# Substitutions at a nanobody interface with a methyltransferase

The target is methylated-DNA--protein-cysteine methyltransferase from Candidatus Saccharibacteria.

Target sequence: MTTIYTASYDSPLGLIHLAGDEQGLIGLWFKGQKYDQDLPPGFSLVVNDQLDVFQQANRWLDIYFSGREPGFTLALSMIGTDFQLEVWRALLGIPYGQLASYREIACRVGNPGALRATAHAISRNRISIIIPCHRVISSNYKLTGYAGGIERKRALLRLERSLDLIDD

Starting nanobody, numbered sequentially rather than by an antibody scheme: QVQLVESGGGLVQAGGSLRLSCAASGSVSSLAAWGWYRQAPGKQRELVAAILAGDITEYADSVKGRFTLSRDNAKNTVYLQMNSLKPEDTAVYYCNVIDGQQYWGQGTQVTVSS

All structures here, and all verdicts on whether binding rises, falls or holds, are computed rather than measured.

## CDR loops along the target's helices

The first candidate carries Q101R in CDR3, and predicted binding is greatly reduced. The binder's Gln101 only grazes target Asp62, and arginine does the same, forming no salt bridge despite its opposite charge. The contacts do not explain the loss, and the starting design remains the running best.

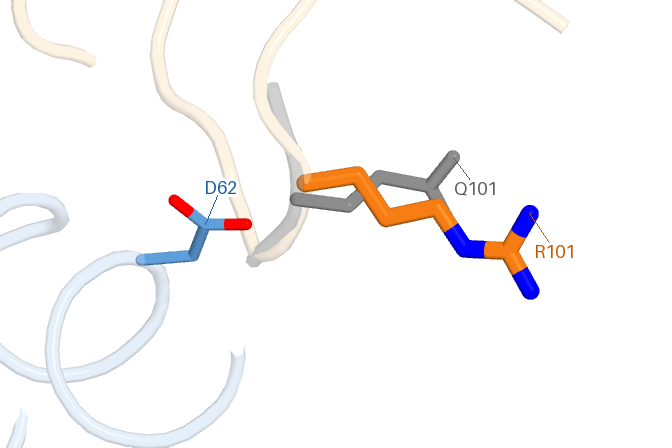
Q101R beside target Asp62, with the old side chain in gray, the new one in orange and target residues in blue. The close-ups each come from a single predicted structure, whose polar contacts are dashed; the text goes by what most predictions agree on, which may be fewer bonds.

With G54E in CDR2, predicted affinity decreases sharply. The binder's Gly54 lies at the edge of target Arg158, so an acid might seem a natural partner, yet the variant cannot be placed reliably on the target. The cause is therefore uncertain, and glycine stays.

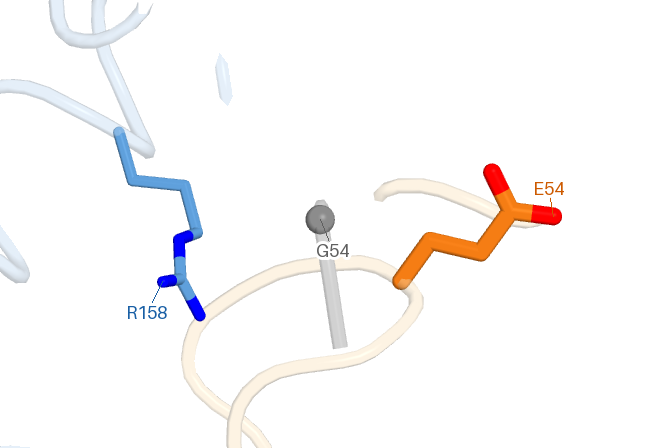
G54E near target Arg158, with the variant laid onto the earlier design's pose.

L52Y/I98Y, spanning CDR2 and CDR3, also greatly reduces predicted binding and is dropped. The binder's Leu52 rests against target Pro12, Phe65 and Leu159, while its Ile98 meets target Pro12, Asp62 and Phe65. No dependable arrangement emerges with the tyrosines. Their rings may be too bulky for this largely nonpolar patch, but neither substitution can be blamed separately.

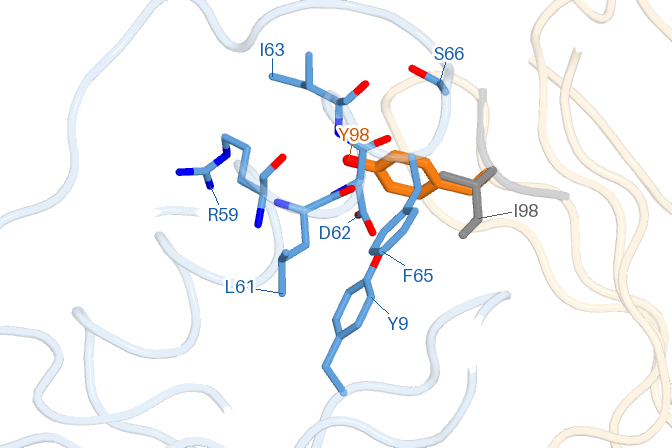
I98Y overlaid on the earlier design's pose, among target residues including Tyr9, Asp62 and Phe65.

L31N/G54R, in CDR1 and CDR2, greatly improves predicted binding and becomes the running best. Binder position 31 stays peripheral, brushing target Ser66 and Gly67 as leucine, and Ser66 and Arg161 as asparagine. The new Arg54 engages more than glycine does: its backbone hydrogen-bonds to target Arg158, and it lies against target Arg161 despite their like charges. Elsewhere, binder Gln102 loses a backbone hydrogen bond to target Asp62. The contacts point toward position 54, although this pair alone cannot assign the credit.

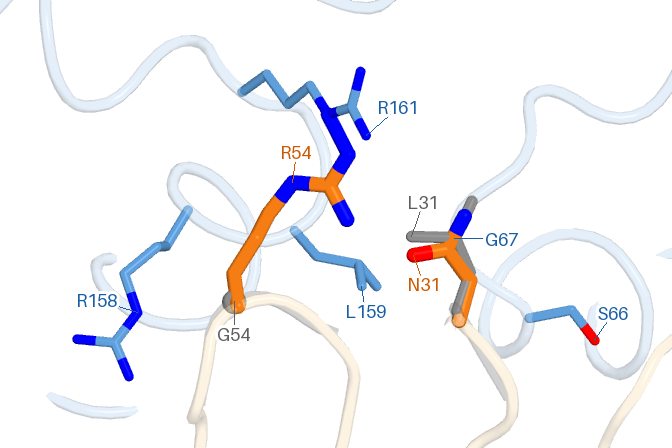
L31N/G54R with target Ser66, Gly67, Arg158, Leu159 and Arg161.

Q101R is tried again on this background, and now predicted affinity increases, so it is carried forward. Both side chains still only skim target Asp62, leaving the gain unexplained. A substitution's outcome can evidently depend on the sequence that receives it.

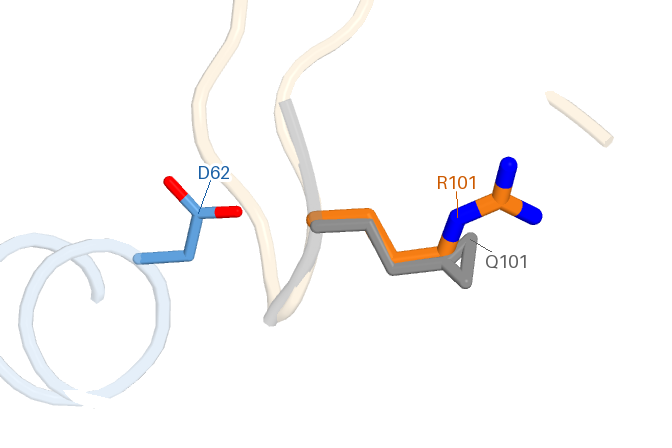
Q101R and the neighboring target residue Asp62.

## CDR2 and the region from target Glu151 to Arg161

D55S leaves predicted binding essentially unchanged. The binder's Asp55 has only marginal contact with target Arg158, and serine finds no lasting partner. The acid probably contributes little, and the running best keeps it.

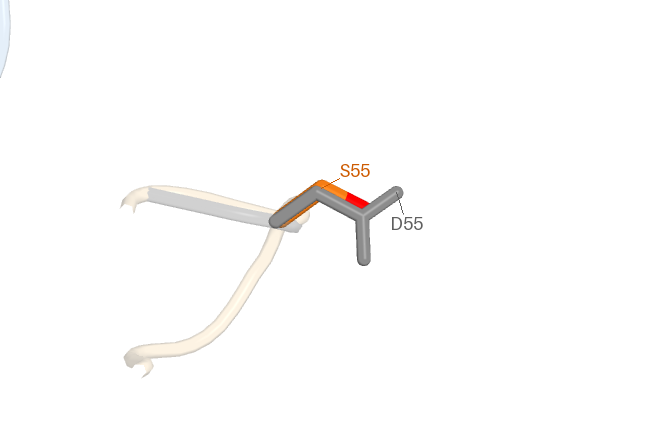
D55S, with no target residue close enough to be drawn.

Predicted affinity also holds about level with R54W. In the running best, Arg54 leans on target Arg158 and Arg161 and hydrogen-bonds to the backbone of Arg158. Tryptophan lies against target Leu159 and Arg161, with hydrogen bonds to Arg158 and the backbone of Leu159. Positive charge thus seems unnecessary here, and a large side chain able to donate a hydrogen bond may be what counts, a description that excludes glycine and glutamate. Arg54 is retained.

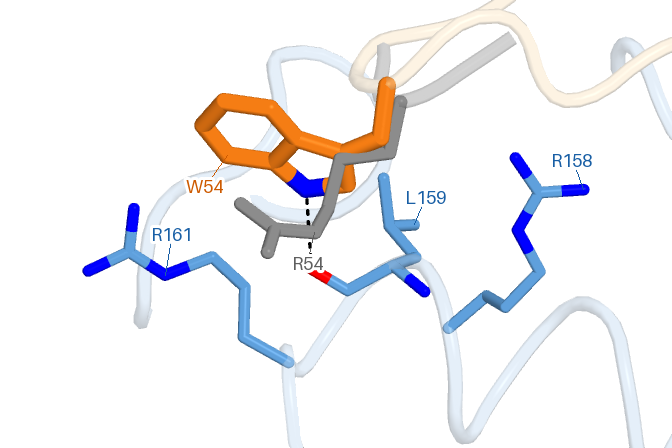
R54W against target Arg158, Leu159 and Arg161.

With E58F, predicted binding is improved, giving a new running best. The binder's Glu58 contacts only target Leu13, whereas phenylalanine keeps that contact and extends to target Glu151 and Arg152. Binder Lys64 also gains a salt bridge with target Glu151, and binder Tyr37 settles against target Ser11. The ring plausibly covers the leucine and the nonpolar stems of the charged residues, while removing an acid near Glu151 may ease repulsion.

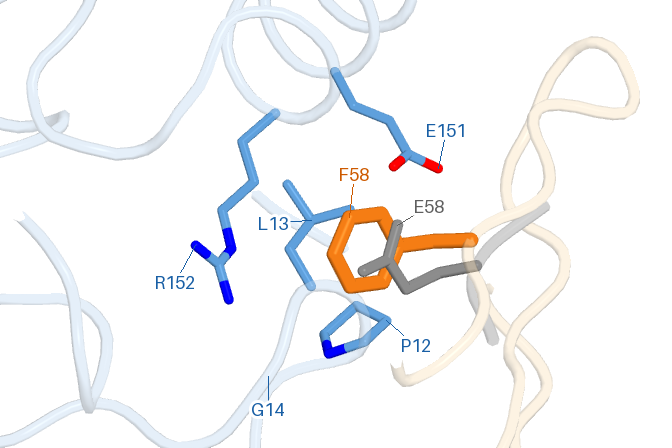
E58F among target Pro12, Leu13, Gly14, Glu151 and Arg152.

## The CDR1 edge and the patch around target Pro12

N31L restores the original CDR1 residue, and predicted binding is about the same. Either side chain makes only glancing contact with target Phe65, Ser66 and Gly67. This reversal suggests that G54R supplies most of the earlier paired gain, though the background has since changed. Asn31 stays in the binder.

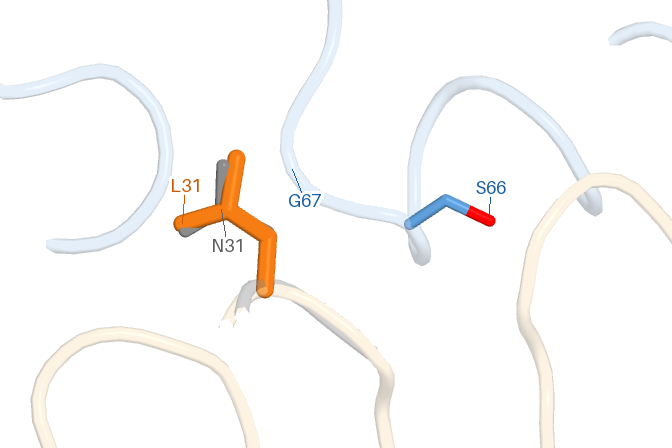
N31L beside target Ser66 and Gly67.

I56M/I98L makes no appreciable difference to predicted affinity and is not adopted. At binder position 56 in CDR2, methionine keeps target Ala155 and Arg158 but loses Leu159. At position 98, leucine keeps target Asp62 and Phe65 and trades Pro12 for Ser66. Both sites appear to accept nonpolar residues of similar size, although opposing effects could be cancelling.

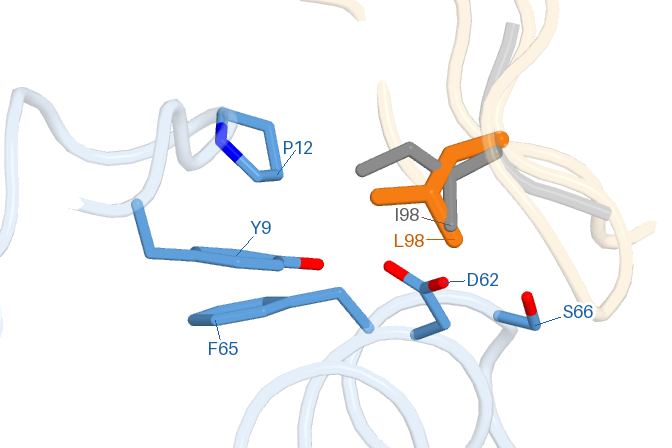
I98L with target Tyr9, Pro12, Asp62, Phe65 and Ser66.

A50E in CDR2 brings a large decrease in predicted affinity, so alanine remains. The binder's Ala50 sits against target Pro12, and the glutamate variant has no trustworthy modelled position. A methyl group suits proline's nonpolar ring, whereas glutamate probably crowds the site and buries a charge without a partner.

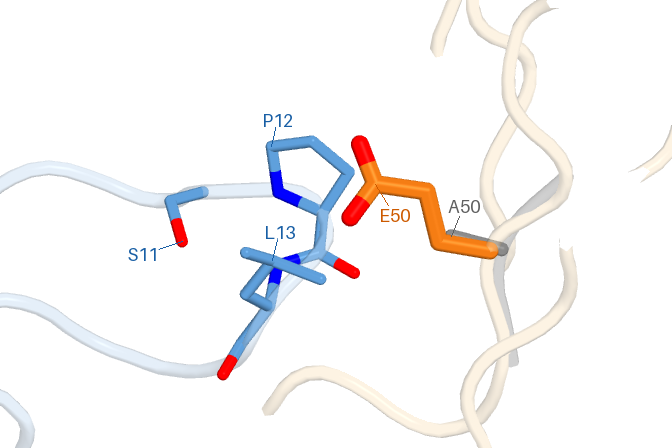
A50E superimposed on the earlier design's pose, near target Ser11, Pro12 and Leu13.

## CDR3 and CDR2 on their target helices

Under G100Y/Q102R in CDR3, predicted binding is effectively unchanged. Binder Tyr100 preserves glycine's backbone hydrogen bond to target Ser66 and adds contact with target Ile63 and Arg68. Binder Arg102 keeps glutamine's hydrogen bonds to target Tyr9 and the Asp10 backbone, presses against both residues and forms a salt bridge with target Asp62. Binder Asp99 also pairs with target Arg68. However, the binder's Ala33 loses target Pro12 and its Ile98 loses target Phe65. These nonpolar losses may offset the additions, and the pair is not kept.

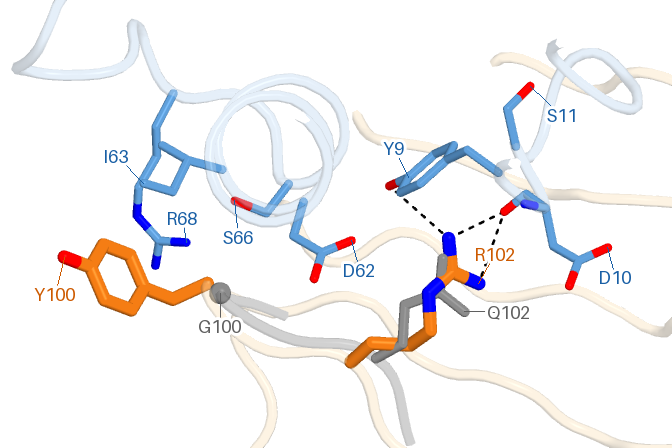
G100Y/Q102R with target residues including Tyr9, Asp10, Asp62, Ile63, Ser66 and Arg68.

Q102V likewise leaves predicted affinity about where it is. Valine cannot reproduce glutamine's side-chain hydrogen bonds to target Tyr9 and the Asp10 backbone, and merely brushes target Asp62. Those bonds may be worth little because water can satisfy the same groups. The running best retains Gln102.

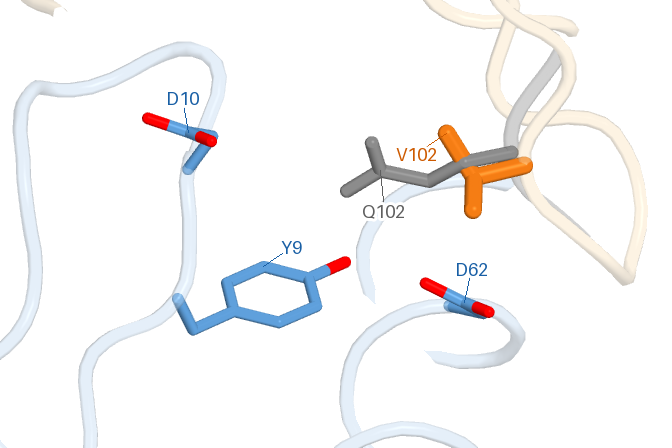
Q102V near target Tyr9, Asp10 and Asp62.

With I98T, predicted binding is again roughly unchanged. Threonine gives up target Pro12, keeps Asp62 and Phe65, and adds a backbone hydrogen bond to Ser66, while binder Gln102 gains packing against target Tyr9. A smaller, partly polar residue therefore seems acceptable here, but Ile98 stays.

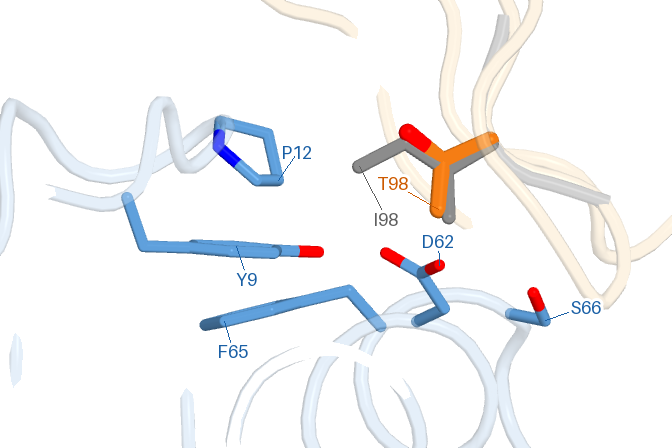
I98T among target Tyr9, Pro12, Asp62, Phe65 and Ser66.

For I56A/G100R, predicted binding is greatly reduced. Binder Ala56 still reaches target Arg158 and Leu159 but loses Ala155, and binder Arg100 has no stable contact, forfeiting the backbone hydrogen bond to target Ser66. The whole nanobody shifts: its Leu52 gains target Leu13 and Phe65 and its Arg54 bonds to the backbone of target Gly67, but its Tyr37 lets go of target Asp10 and Ser11. That framework loss may explain the decline. Either substitution could be responsible, and neither is carried forward.

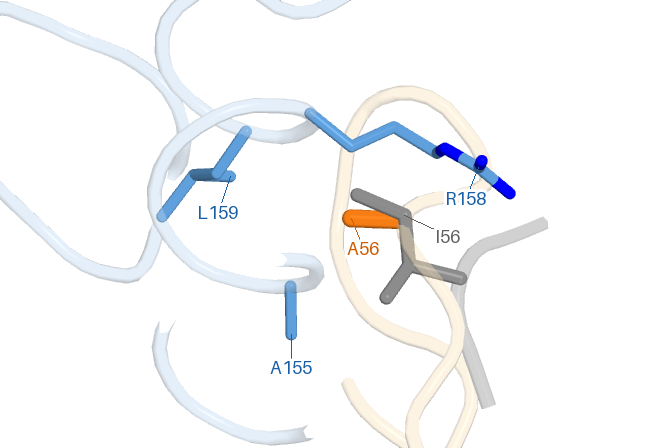
I56A facing target Ala155, Arg158 and Leu159.

## The whole interface

The best design overall is L31N/G54R/E58F/Q101R, with a confidently modelled interface and predicted binding greatly improved over the start.

Its sequence: QVQLVESGGGLVQAGGSLRLSCAASGSVSSNAAWGWYRQAPGKQRELVAAILARDITFYADSVKGRFTLSRDNAKNTVYLQMNSLKPEDTAVYYCNVIDGRQYWGQGTQVTVSS

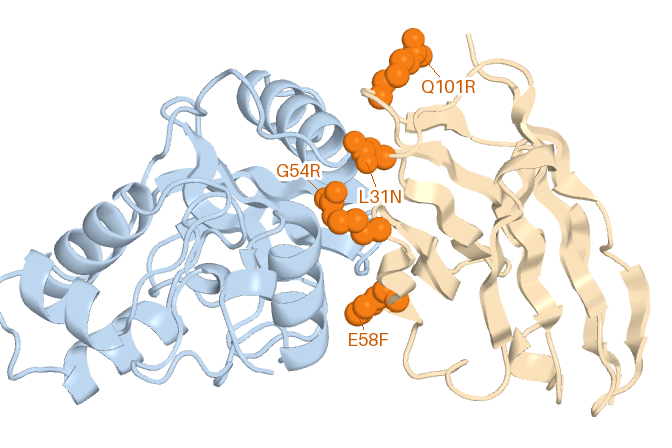
The whole complex, with the target in pale blue, the binder in pale orange and the side chains that differ from the start as orange spheres.

The predictions favor a binder that surrounds target Pro12 with compact nonpolar side chains, here Ala33, Leu47, Ala50, Leu52 and Ile98, while Ile56 rests on the helix bearing target Ala155. The framework takes part too, although no candidate tests it: binder Tyr37, Arg45 and Trp104 gather around target Asp10, and binder Gln44 and Lys64 pair with target Ser8 and Glu151, respectively.

The most interpretable predicted gains lie in the binder's CDR2, with an aromatic ring at position 58 and a large hydrogen-bond donor, arginine or tryptophan, at 54. Arg101 is favored only once L31N/G54R is present. Binder positions 31, 55, 98 and 102 tolerate the single substitutions tried, and extra CDR3 contacts need not increase predicted affinity.

The predictions argue against glutamate at binder position 50 or 54, tyrosines at 52 and 98 together, and alanine at 56 combined with arginine at 100. They favor extending CDR2's contacts while preserving the close fit around target Pro12.